Mutations in a minibinder designed against a lipocalin-like domain-containing protein

The target was a lipocalin-like domain-containing protein from Actinomycetes.

Target sequence: MSEVPRIMSEPPSGLFRSWVHSYEEDHDDVRVYRPDDHPFPPARGRRGMEFAPDGTYVDHPLGRGDAPGAVPGRWRLVSDRHIALTFGGARPDRELEIVRCDEDVLHVRRLTG

Starting minibinder sequence: GPVKLKEIKENPNDIYAFFNVEKNGKDKVVEKIKKLLKEFGWTFEVKEVDKGINILADDFVDIFVDEGEVILVIDKDGSKKDAKELIELLI

This is the structural model for those sequences.
Amino acid sequence: MSEVPRIMSEPPSGLFRSWVHSYEEDHDDVRVYRPDDHPFPPARGRRGMEFAPDGTYVDHPLGRGDAPGAVPGRWRLVSDRHIALTFGGARPDRELEIVRCDEDVLHVRRLTG
Amino acid sequence: GPVKLKEIKENPNDIYAFFNVEKNGKDKVVEKIKKLLKEFGWTFEVKEVDKGINILADDFVDIFVDEGEVILVIDKDGSKKDAKELIELLI
Repeated sequence: MSEVPRIMSEPPSGLFRSWVHSYEEDHDDVRVYRPDDHPFPPARGRRGMEFAPDGTYVDHPLGRGDAPGAVPGRWRLVSDRHIALTFGGARPDRELEIVRCDEDVLHVRRLTG
Repeated sequence: GPVKLKEIKENPNDIYAFFNVEKNGKDKVVEKIKKLLKEFGWTFEVKEVDKGINILADDFVDIFVDEGEVILVIDKDGSKKDAKELIELLI
């Protein structure tokens, strides 16, 4: 038994948008995000993140405005549903597991070494 | 001082702390936060953003300050020992 096919993995297409942390929905080791047009309760600052098909990742630090801050990085698929994040030294590298991704919700788990 | 604790919400992965900032207290609060982070030995970045100031210590502590409020998030995955103490020292 000498062959294991190398399957080209792709992240879920729904991943490619701007996400806002819905910390009220977090459970266990899972962080829950909603699209940026989700009807969040008013007057709460939130963290966010964004994935682009070209490998761009953006972390949005805590903020309240229409133009939140941005910490640019890169994402790369390591294996099915397992994404590596790099920031060119601005932050430690990270790995995420996509637990669930559909049109209105993203569940991620941060993987620790 | 210029900061009054409003709410703490401890989630499984994060701790959120919300503080009211007294009128004209923003700059004093920002300087107090920067001093505390330096005393902890943490590197941090300060950015002006659309509605206020963001202070980031890696991805473990994220702080937003405007004229009326401080919002502080501690990421439990970061494992920094003194992170919860920052909330107490800010009070």

All structures and binding outcomes below were computed, not measured.

D59E/F64I was expected to weaken the complex relative to the starting design, the initial lead. Binder loop residue D59 had formed salt bridges with target R94 and R110, whereas the longer glutamate only rested against R91 and P92. On the binder's fifth strand, isoleucine kept the contact of F64 with target L62 but lost G63 and R64. Either loss could have contributed.

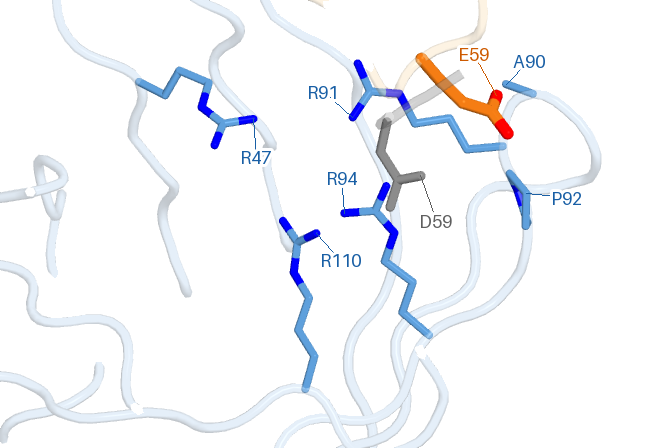
D59E near target R91, P92, R94 and R110, with the old side chain gray, the new one orange and target residues blue. Throughout, dashed lines are the polar contacts of just the one model drawn; the description keeps to bonds found in a majority of the models.

The next variant carried Y16K/K51F, and the predicted outcome was a decline in binding. On the binder's second strand, K16 still lay against target Y23 but traded the tyrosine's hydrogen bond with H21 for one to the G45 backbone. It also brought positive charge toward an arginine-rich surface, a plausible penalty. In a binder loop, F51 retained target R64 and exchanged G65 for A67.

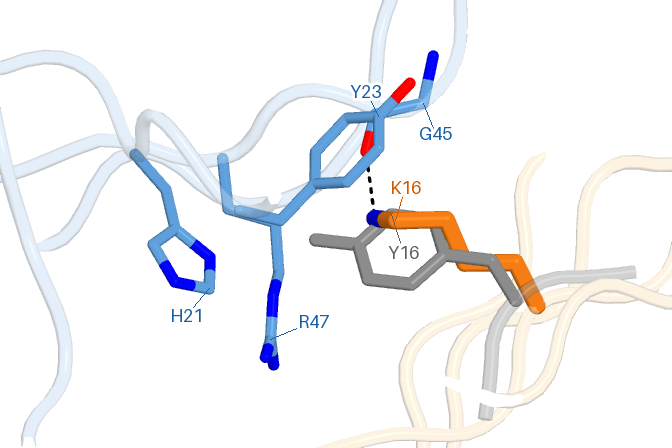
Y16K with target H21, Y23, G45 and R47.

With D14W/L56F, predicted binding weakened sharply. Binder D14 had paired with target R31, although it sat close to the like charge of D26, and binder L56 had rested on target P61. The variant could not be placed reliably on the target, so its contacts offered no explanation. Both mutations added aromatic bulk to interface strands, which may have been hard to accommodate.

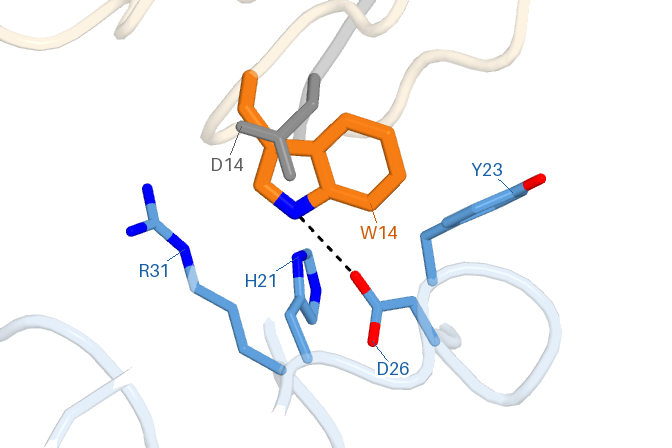
D14W with target H21, Y23, D26 and R31.

Against the current lead, N13F/L72A lowered predicted affinity. In the binder loop, F13 still touched target D29 and R31, but the asparagine's hydrogen bond to the V30 backbone disappeared, as a phenyl ring has no polar group to offer. Binder position 72 only grazed target L62 before and after, so any cost of the alanine may have arisen within the binder's fold.

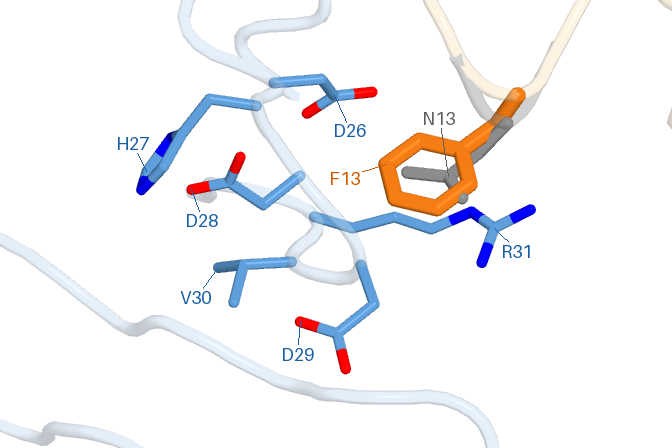
N13F beside the target segment from D26 to R31.

For the I63E/V73A variant, the modelled strength of binding persisted, and the lead was retained. Binder position 63 remained marginal to target L62, while A73, on the sixth strand, kept L62 and also met R47. Binder D62 lost its contacts with target P61 and L62 without an evident net cost.

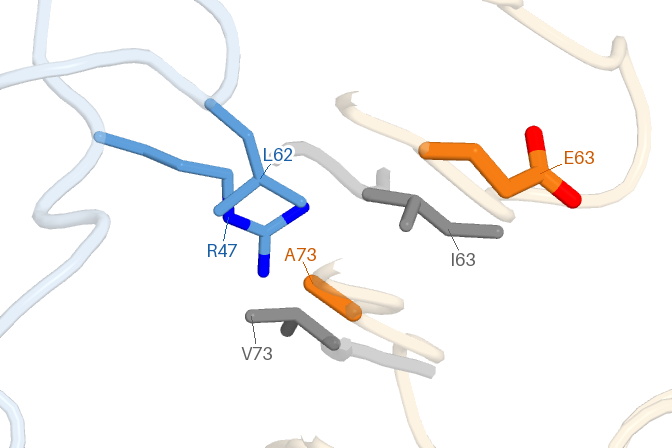
V73A and I63E with target R47 and L62.

E69L/L72Y was predicted to weaken the complex. Leucine could not sustain the salt bridge from binder E69 to target R64 and made no consistent contact, while binder Y72 reached target R47. The binder shifted, and R64 left binder F64 and D66 for K47 and N54. The new arrangement apparently did not compensate for the lost charge pairing.

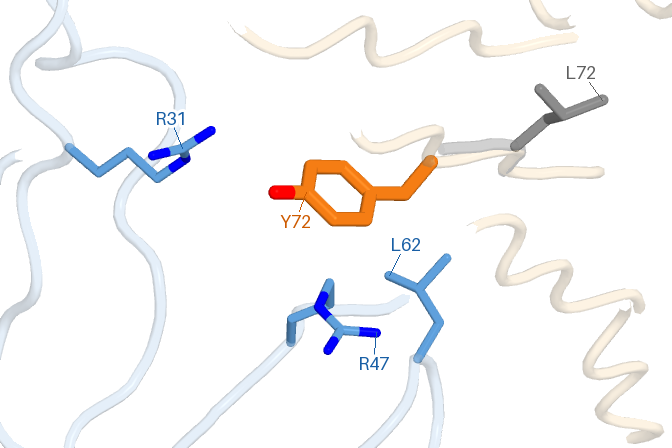
L72Y with target R31, R47 and L62, the old binder superimposed on the new pose.

The binder was next given D50Q/L56A, and predicted binding declined. Its loop residue D50 had lain against target A67, but glutamine only brushed D66. On the fourth strand, alanine gave up the contact of L56 with target P61 and scarcely reached R91. A methyl group was probably too small to cover the proline ring, although the mutations were not tested separately.

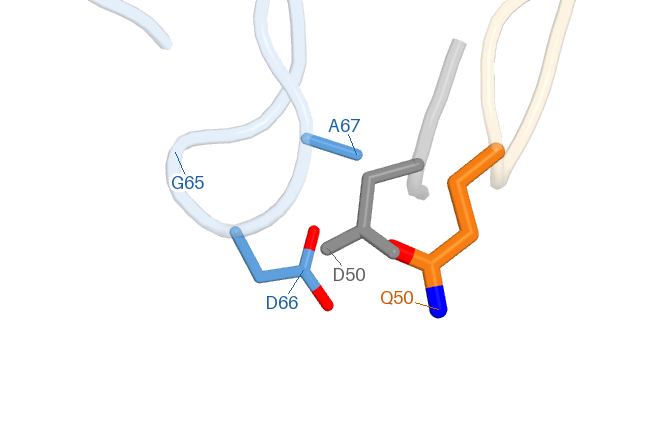
D50Q with target G65, D66 and A67.

With Y16F/E69K, modelled binding weakened. Binder F16 stayed against target Y23 but lacked the hydroxyl that had bonded to H21. The charge reversal at binder position 69 removed its salt bridge with target R64, which also lost touch with binder F64 and D66. Repulsion between lysine and arginine was a plausible contributor.

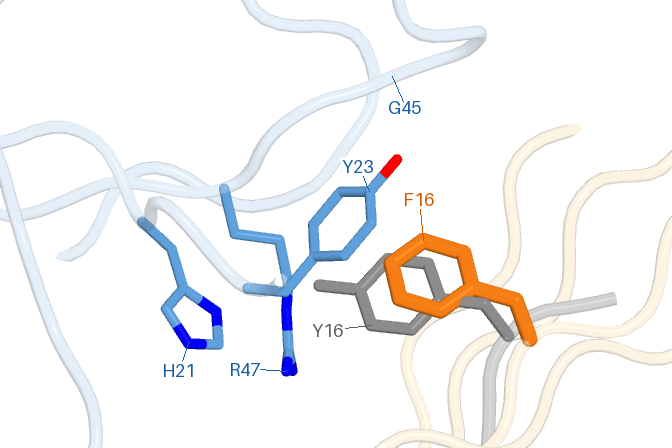
Y16F with target H21, Y23, G45 and R47.

Relative to the current lead, Y16T/F18L reduced predicted affinity. Binder T16 no longer engaged target H21 or Y23, and L18 only skimmed R44, against which F18 had packed. The smaller side chains seemed to leave the second strand short of the target. Each replacement of Y16 had lost the H21 hydrogen bond, but each came with another mutation.

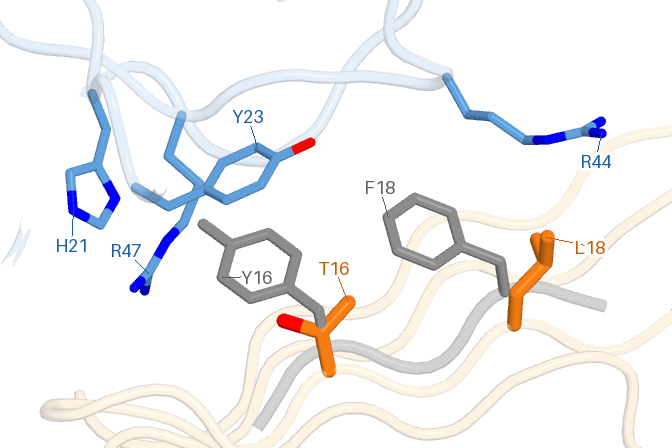
Y16T and F18L with target H21, Y23, R44 and R47.

For V21S/V73S, the computed strength of binding was about the same, and neither mutation was kept. Binder position 21 had no persistent target contact in either form, and S73 still met target L62. Together with the alanine result, this suggested that position 73 did not need the bulk of valine. The salt bridge from binder D59 to target R94 also disappeared, suggesting that it was individually dispensable.

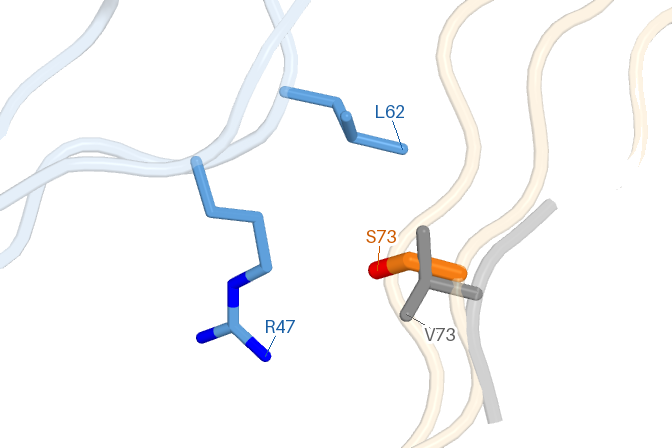
V73S with target R47 and L62.

K51S/N54H was expected to weaken the complex. Binder S51 retained target R64 but lost G65, as F51 had. On the fourth strand, H54 preserved the asparagine's contact with target P61 and its hydrogen bond to the L62 backbone, and added packing against L62. These modest changes did not clearly explain the decline.

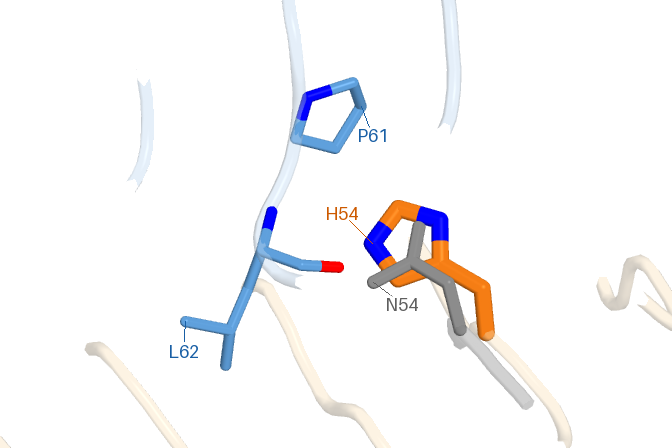
N54H with target P61 and L62.

K47L/D58E was then introduced, and the predicted outcome was an improvement. On the binder's third strand, leucine gave up the lysine's hydrogen bond to the target A70 backbone and only grazed V71. The slight contact of binder loop position 58 moved from target R91 to P92. Elsewhere, binder Y16, E45 and L56 gained contacts with target L62, A90 and R91, respectively, and binder D14 no longer crowded target D26. This resettling, or the removal of a positive charge, may have helped. The variant became the current lead.

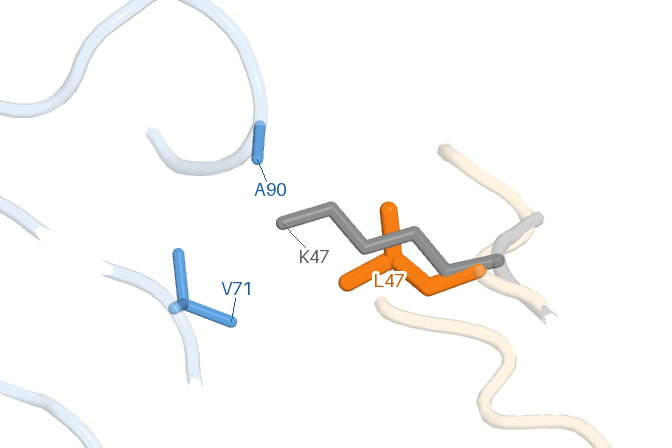
K47L with target V71 and A90, the old binder superimposed on the new pose.

With F64Y/E69H, predicted binding held steady, and the lead stood. Binder Y64 preserved the contacts with target L62, G63 and R64, suggesting that either aromatic ring suited this stretch. Binder E69 had paired with target R44 and R64 in the lead, whereas histidine hydrogen-bonded to R64 and lay against it. A polar partner for arginine therefore seemed sufficient, even without a negative charge.

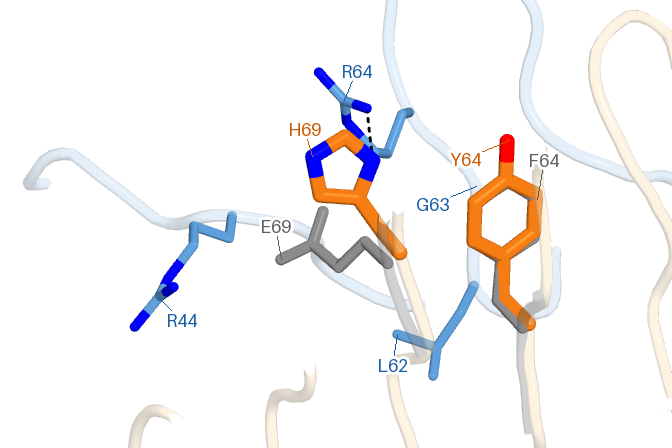
F64Y and E69H with target R44, L62, G63 and R64.

Taking the current lead as the baseline, N13S/E45D left predicted affinity essentially unchanged and was not adopted. Binder S13 kept the lead's hydrogen bond to target D26, lost D29 and V30, and gained a backbone hydrogen bond with R31. A small polar residue could apparently still hold this loop. On the third strand, binder D45 met target A90 as the glutamate had.

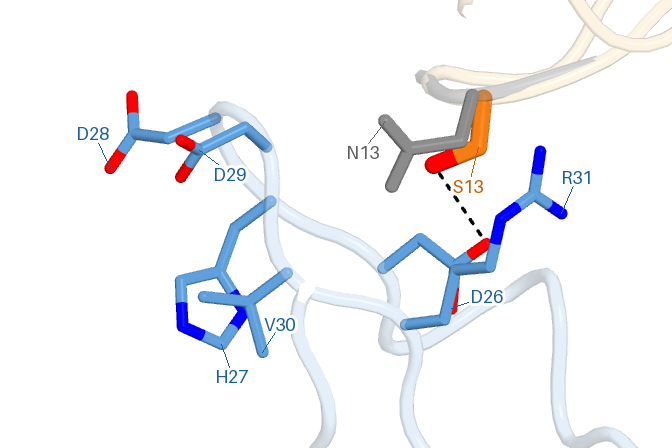
N13S beside the target segment from D26 to R31.

For F18I/L72I, modelled binding strength stayed near that of the lead, which was retained. Binder I18 maintained the packing against target R44, so an aromatic ring did not appear essential there. Binder I72 lost only a marginal contact with target L62. Nearby, binder I71 gained target R44, while binder E69 lost its salt bridge with target R64.

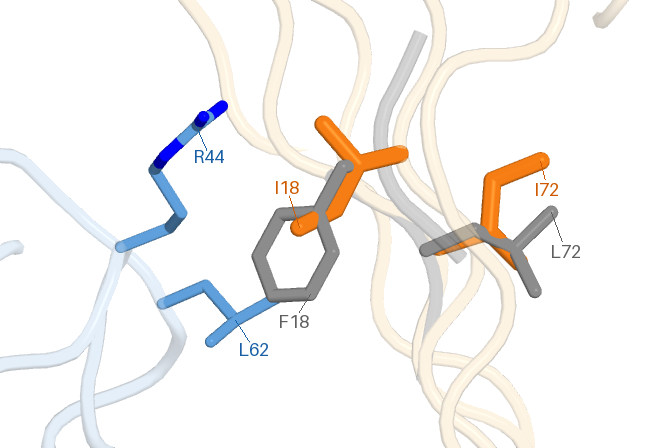
F18I and L72I with target R44 and L62.

N11H/D77S was expected to leave the complex about as stable as before and was not carried forward. On the binder's first strand, H11 lay against target Y23 as asparagine had. Loop residue S77 gave up the aspartate's salt bridges with target R31 and R110. Binder D75, which gained packing against R110, may have cushioned that loss.

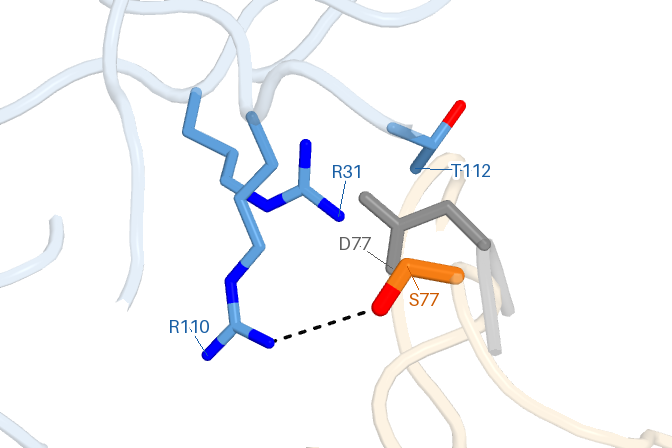
D77S with target R31, R110 and T112.

A further variant carried D14E/N54L, and predicted binding improved. In the lead, binder D14 had paired with target R47, whereas the longer glutamate bridged both R47 and R31. Binder L54 lost the hydrogen bond to the target L62 backbone but stayed on P61, a ring suited to a nonpolar partner. Binder N11 also gained hydrogen bonds to target D26 and the Y23 backbone. The added charge pairing was a plausible cause, but neither mutation was isolated. Both entered the current lead.

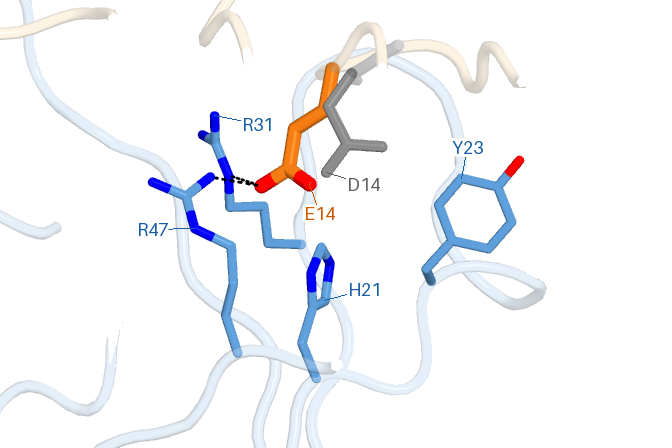
D14E with target H21, Y23, R31 and R47.

With N11Y/F18Y, predicted binding weakened. Binder Y11 rested against target Y23 but lost the asparagine's hydrogen bonds to D26 and the Y23 backbone, and binder K9 lost its contact with Y23. Binder Y18 still met target R44. The lost bonds may have mattered in this lead, although histidine had been tolerated at position 11 before they were in place.

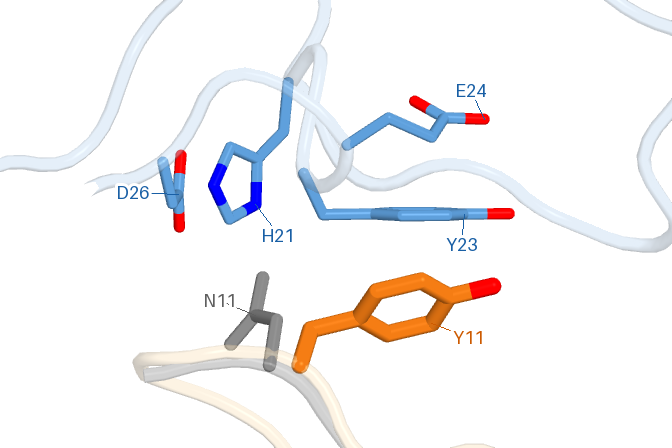
N11Y with target H21, Y23, E24 and D26.

The best design overall carried D14E/K47L/N54L/D58E. It was predicted to bind far better than the starting design, and its interface was modelled with confidence.

Final minibinder sequence: GPVKLKEIKENPNEIYAFFNVEKNGKDKVVEKIKKLLKEFGWTFEVLEVDKGILILAEDFVDIFVDEGEVILVIDKDGSKKDAKELIELLI

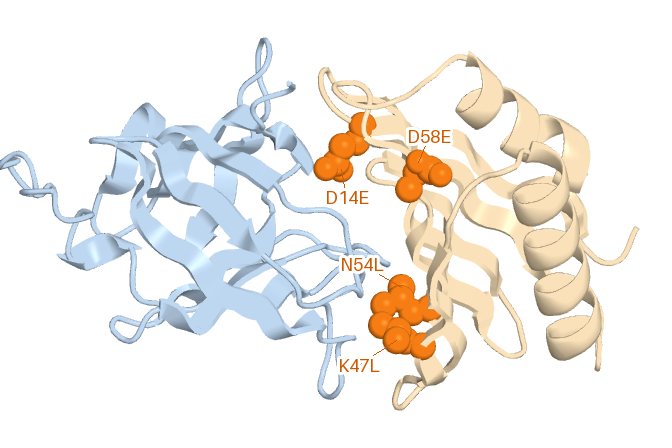
The final complex, with the target pale blue, the binder pale orange and side chains that differ from the start shown as orange spheres.

Taken together, the predictions favored a binder that met the target's arginines with well-placed acidic side chains. In the final design, binder E14 paired with target R31 and R47, D59 with R94 and R110, D62 with R47 and R91, E69 with R44, and D75 with R31, R47 and R110. Binder position 69 also accepted histidine, and 77 accepted serine. Nonpolar contacts complemented these charges, with binder L54 and L56 on target P61, F64 and I71 on target L62, and F18 on target R44. Tyrosine could serve at binder position 64, isoleucine at 18 and small residues at 73. Compact polar side chains at binder positions 11 and 13 suited the target segment from Y23 to R31.

The predictions disfavored variants with large aromatics at binder positions 11, 13, 14 or 56, alanine at 56, glutamate at 59, or leucine or lysine at 69. They also disfavored those replacing K51 or Y16, although neither residue made a steady target contact in the final model. Because every variant carried paired mutations, these single-position preferences remained inferences.